The target is the archaeal UPF0179 protein DRN89_00065.

Target sequence: MSEKKITTFVGEAQAIEGLTFVFVGKTTECDECKLKPVCIDNLEKGRVYRVVSVKDKVHSCPIHKDHVRLVEVEIAPIDVLIDPNLAYEGAIITFTPLLCHEERCKYYRYCHPPGLNPGEKCRIIKVKKKVQCPIDGVLMKATVIPQL

Starting nanobody, numbered sequentially like the target: QVQLQESGGGLVQAGGSLRLSCAASGSIYNINAMGWYRQAPGKEREFVAGITNIGSTKYADSVKGRFTISRDNAKNTVYLQMNSLKPEDTAVYYCAVSDGYPGDDYDFDLDAMDYWGQGTQVTVSS

All structures and binding effects described here are computed predictions that await experimental testing.

## Position 53

Arginine in place of Asn53, in the nanobody's CDR2 loop, is predicted to leave binding about the same. The asparagine rests against target Leu19 and hydrogen-bonds to Thr20. Arginine lies against target Gly18 instead, while binder Ile54 gains contact with Ile16 and Gly18. The exchange appears even, and the starting sequence remains the template, the best design so far.

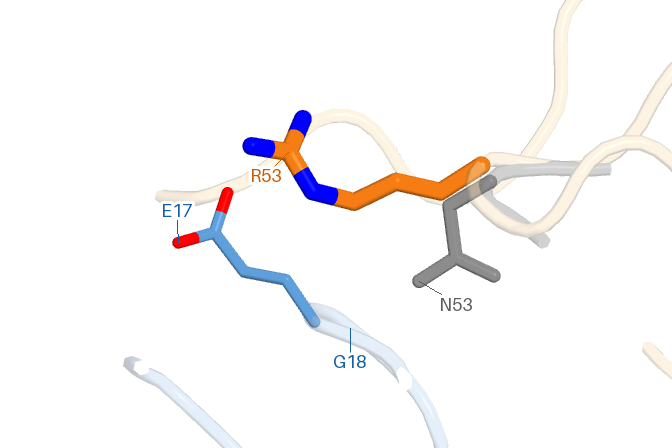
Arginine in place of Asn53 near target Glu17 and Gly18, with the old binder overlaid on the new pose (old side chain gray, new orange, target blue). Dashes in these pictures mark polar contacts in a single prediction; the discussion ignores those that don't recur across predictions.

## Positions 29, 99 and 101

Serine in place of Tyr29 in CDR1, with asparagine for Asp99 and histidine for Tyr101 in CDR3, is predicted to diminish binding. In the template, Asp99 pairs with target Lys126 and Lys128, Tyr29 covers Pro77 and Ile125, and Tyr101 covers Thr20, Val48 and Pro114. The mutant cannot be placed reliably, so the loss of charge and aromatic surface is only a plausible cause.

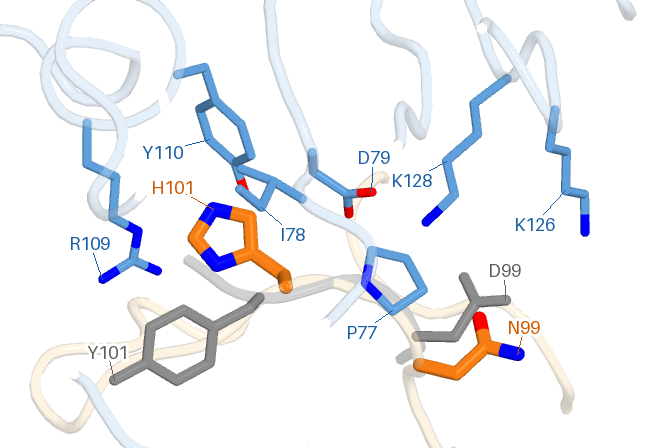
Histidine for Tyr101 and asparagine for Asp99, with target Asp79, Arg109, Tyr110, Lys126 and Lys128.

## Positions 101, 102 and 114

A CDR3 mutant with phenylalanine in place of Tyr101, isoleucine for Pro102 and tryptophan for Asp114 is predicted to bind more weakly. Tryptophan cannot replace the salt bridges from Asp114 to target Lys128 and Lys141. That may explain the decline, but the new binding mode is uncertain and the other substitutions could contribute.

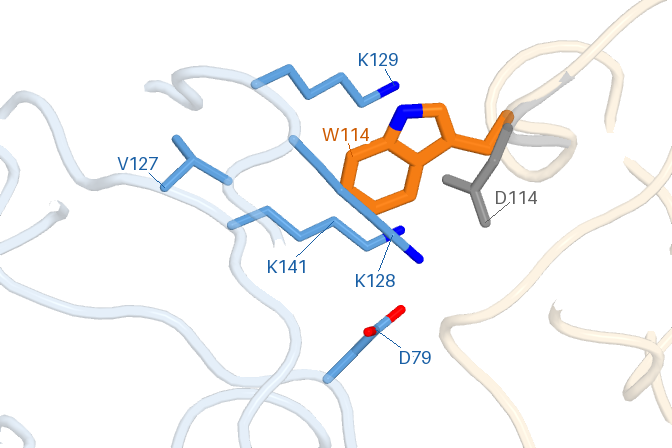
Tryptophan for Asp114, overlaid on the template's pose beside target Asp79, Lys128 and Lys141.

## Positions 27, 99 and 103

Glycine in place of Ser27 in CDR1, with serine for Asp99 and threonine for Gly103 in CDR3, is predicted to be harmful. In the template, Ser27 bonds to target Lys126 through its backbone, and Gly103 only grazes Arg109. No dependable structure emerges, although removing the acid beside target Lys126 and Lys128 is again a possible cause.

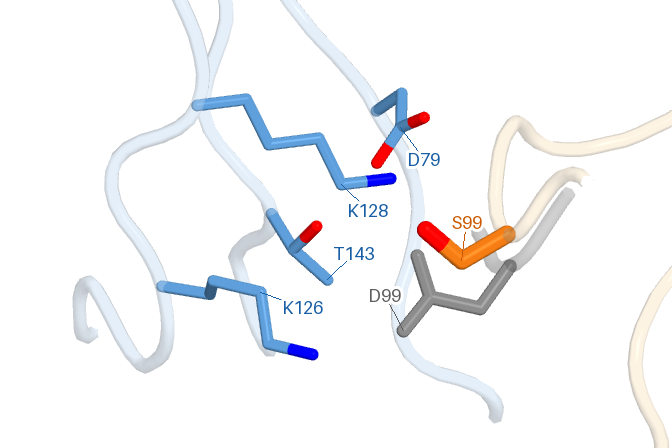
Serine for Asp99, overlaid on the template's pose near target Lys126 and Lys128.

## Position 112

Leucine in place of Ala112, in CDR3, is predicted to boost binding greatly. Alanine makes no consistent contact, whereas leucine reaches target Lys106, Tyr107 and Tyr110. Two aromatic rings and a lysine's hydrocarbon stem offer a surface that probably rewards the larger nonpolar group. Binder Tyr101 also gains packing against target Tyr110, and Pro102 against Arg109 and Pro113, although Asp99 loses its bridge to Lys128. This mutant becomes the template.

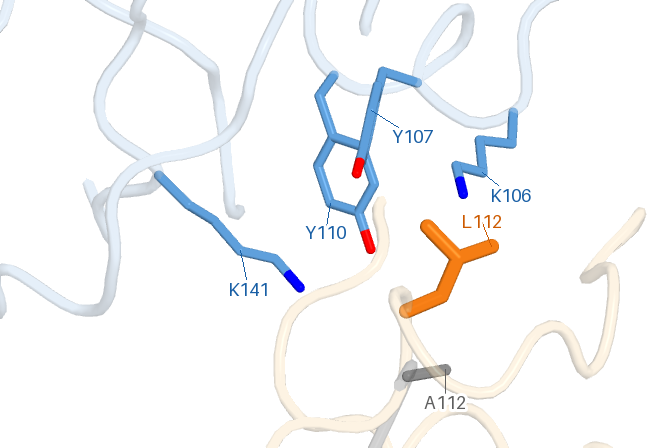
Leucine for Ala112, with target Lys106, Tyr107, Tyr110 and Lys141.

## Position 102

Valine in place of Pro102 is predicted to be harmless, but no improvement. It keeps proline's contacts with target Arg109 and Tyr110 while giving up Ile78, Pro113 and Pro114. Binder Gly100 loses a backbone hydrogen bond to target Asp79, but Asp99 gains bridges to Lys126 and Lys128. These shifts seem to cancel, and the template stands.

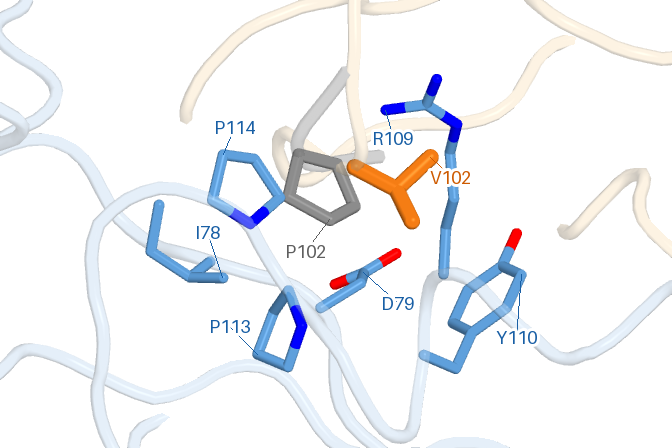
Valine for Pro102, with target Ile78, Arg109, Tyr110, Pro113 and Pro114.

## Positions 111 and 112

With serine in place of Asp111 and glycine for Leu112, the nanobody is predicted to bind far more weakly. The substitutions remove an acid paired with target Lys106 and the leucine that covers Lys106, Tyr107 and Tyr110. The mutant's placement is unresolved, but it probably loses both kinds of grip on this patch.

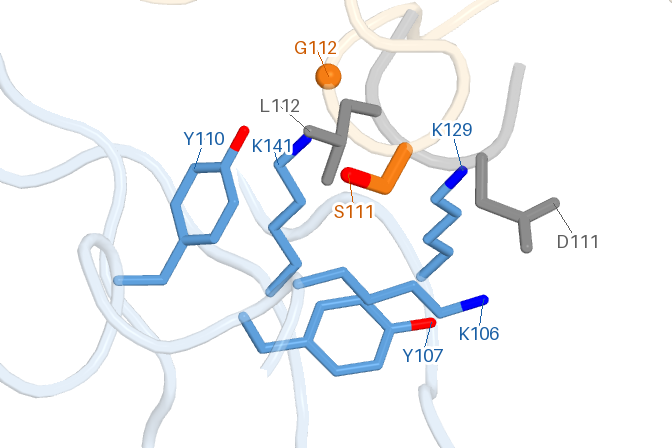
Serine for Asp111 and glycine for Leu112, with target Lys106, Tyr107, Tyr110 and Lys129.

## Positions 30 and 106

Serine in place of Asn30 in CDR1, with phenylalanine for Tyr106 in CDR3, is predicted to be helpful. Asn30 lies against target Thr20 and Arg50, while serine merely brushes Arg50 and Pro77. Neither ring at binder position 106 holds a steady contact. Binder Asp99 gains a bridge to target Lys126, but contacts at the substituted sites do not explain the benefit. Both substitutions enter the template.

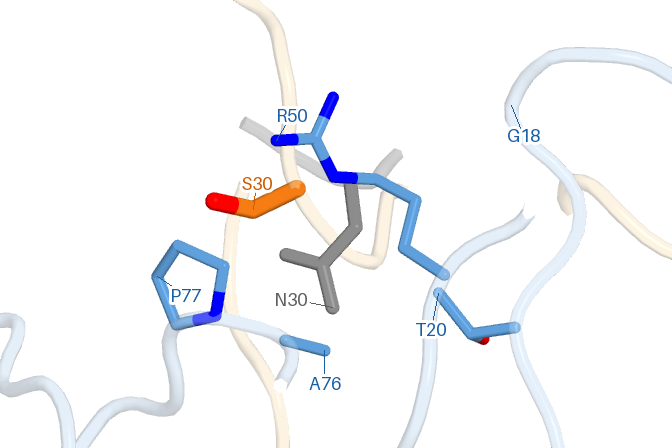
Serine for Asn30, with target Gly18, Thr20, Arg50 and Pro77.

## Positions 99, 100 and 102

A CDR3 mutant with glutamate in place of Asp99, asparagine for Gly100 and valine for Pro102 is predicted to bind more tightly. The longer acid bridges target Lys128 as well as Lys126. Asparagine keeps glycine's backbone bond to target Asp79, adds hydrogen bonds to Asp79 and Thr143, and lies along Pro77 to Asp79. Valine settles against the target's nonpolar Val48, Ile78 and Pro114, and binder Ser30 gains a bond to the Gly18 backbone. No substitution can take sole credit, and all three are carried forward.

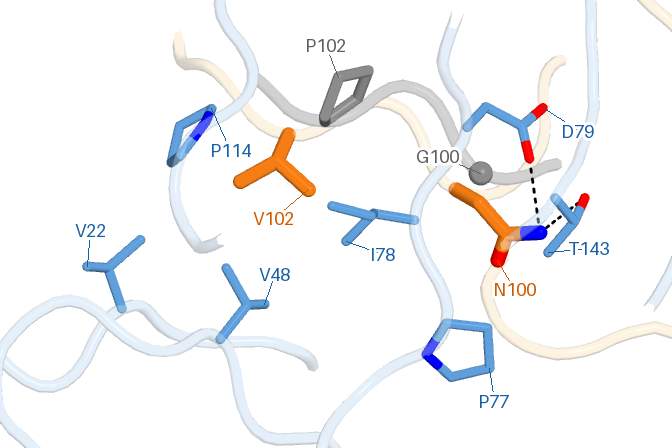
Valine for Pro102 and asparagine for Gly100, with target Val48, Ile78, Asp79, Pro114 and Thr143.

## Positions 29 and 112

Glutamate in place of Tyr29 and aspartate for Leu112 are together predicted to diminish binding. Tyrosine's packing against target Pro77, Ile125 and Lys126 gives way to a glancing contact with Arg50. Aspartate hydrogen-bonds to target Tyr110 but loses leucine's packing. Despite the nearby lysines, acids appear to be poor replacements at sites that cover nonpolar surface.

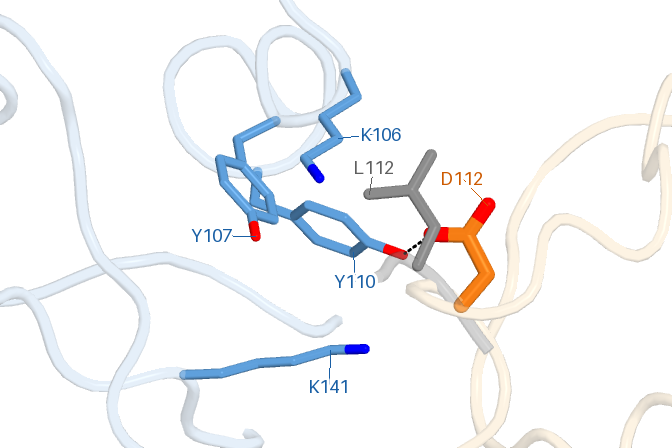
Aspartate for Leu112, with target Lys106, Tyr107, Tyr110 and Lys141.

## Position 106

Tryptophan in place of Phe106 is predicted to make little difference. Either ring only skims target Tyr110, so the added bulk seems to find nothing to engage. The template keeps phenylalanine.

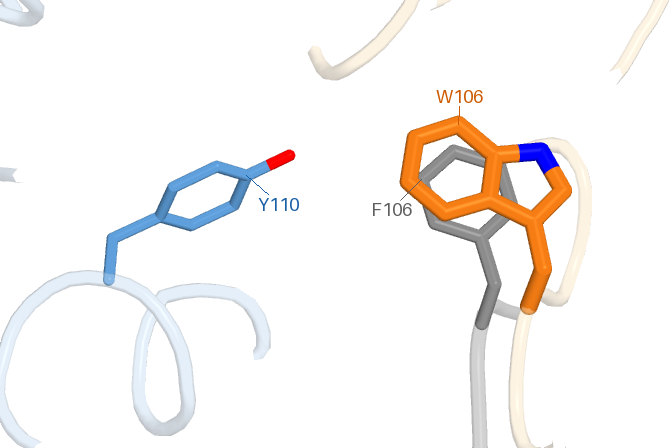
Tryptophan for Phe106, with target Tyr110.

## Positions 29, 100 and 111

Methionine in place of Tyr29, leucine for Asn100 and tyrosine for Asp111 are together predicted to be very harmful. Methionine retains contact with target Ile125 and Lys126. Leucine, however, meets target Tyr110 and abandons asparagine's bonds to Asp79 and Thr143, while the new tyrosine touches Lys106 without a salt bridge. Binder Tyr101 also leaves target Arg109 and Tyr110. The lost polar pairings are a likely part of the cost.

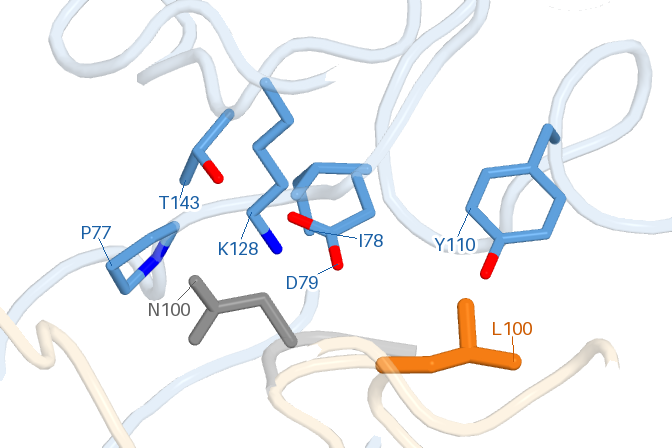
Leucine for Asn100, with target Asp79, Tyr110 and Thr143.

## Positions 30 and 114

With glycine in place of Ser30 and glutamate for Asp114, the mutant is predicted to bind more weakly. Glycine lacks the hydroxyl that bonds to the backbone of target Gly18. Glutamate preserves the bridges to target Lys128 and Lys141 and remains near the like-charged Asp79. Binder Ser27, Tyr29 and Glu99 all lose interactions with target Lys126, suggesting a wider shift that neither substitution alone can be blamed for.

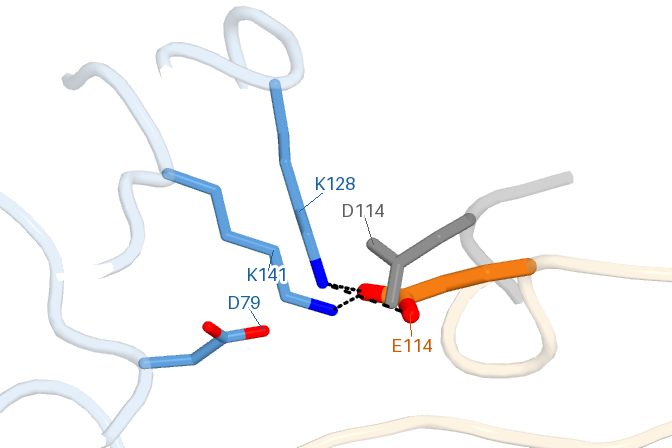
Glutamate for Asp114, with target Asp79, Lys128 and Lys141.

## Positions 112, 113 and 115

Glutamate in place of Leu112, lysine for Met113 and asparagine for Tyr115, all in CDR3, are predicted to diminish binding sharply. In the template, Leu112 covers the target's tyrosine patch, the Met113 backbone bonds to target Lys129, and Tyr115 bonds to Lys126. The mutant has no trustworthy modelled arrangement, but lost packing and a new positive charge near lysines could both matter.

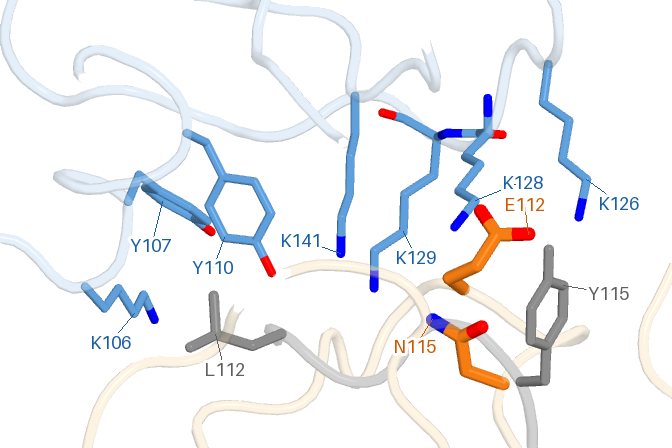
Glutamate for Leu112 and asparagine for Tyr115, overlaid on the template's pose near target Tyr107, Tyr110 and Lys126.

## Positions 101 and 112

Isoleucine in place of Tyr101, with threonine for Leu112, is predicted to be harmful. Isoleucine trades the ring's packing against target Arg109 and Tyr110 for a backbone bond to Thr20. Threonine still meets target Tyr110 but no longer covers Lys106 or Tyr107. Binder Asn100 loses its backbone bond to target Asp79, and Asp105 its bridge to Arg109, so the smaller side chains may seat the loop less well. The template is retained.

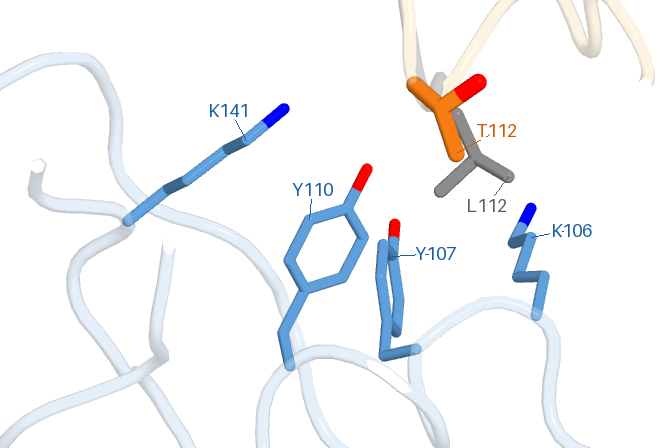
Threonine for Leu112, with target Lys106, Tyr107, Tyr110 and Lys141.

## What the target favors

The best design carries Ser30, Glu99, Asn100, Val102, Phe106 and Leu112. It has a confidently modelled interface and is predicted to bind far more tightly than the starting nanobody.

Final sequence: QVQLQESGGGLVQAGGSLRLSCAASGSIYSINAMGWYRQAPGKEREFVAGITNIGSTKYADSVKGRFTISRDNAKNTVYLQMNSLKPEDTAVYYCAVSENYVGDDFDFDLDLMDYWGQGTQVTVSS

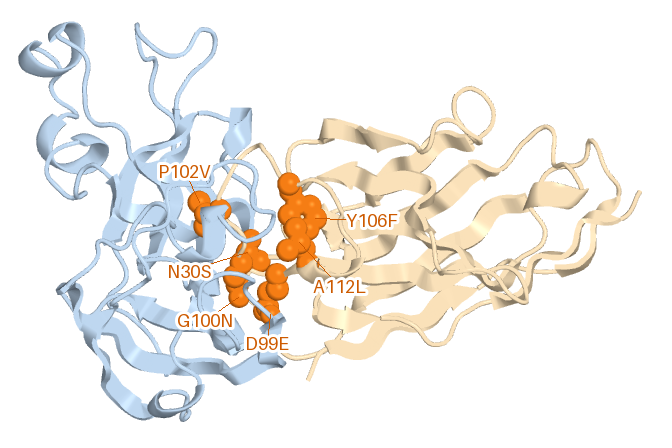
The final complex, with the target pale blue, the binder pale orange and side chains that differ from the start as orange spheres.

The predictions favor an interface carried by CDR3. The clearest preference is for a sizeable nonpolar side chain, leucine, at binder position 112 against target Lys106, Tyr107 and Tyr110. Evidence from combined substitutions supports acids at 99, 111 and 114 facing the target's lysines, asparagine at 100 bonding to Asp79 and Thr143, tyrosines for packing at 29 and 101, and serine at 30. Position 102 accepts proline or valine, while 53 and 106 tolerate the alternatives tried. The predictions argue against shrinking or charging Leu112, neutralizing the paired acids, or exchanging Asn100's hydrogen bonds for nonpolar bulk.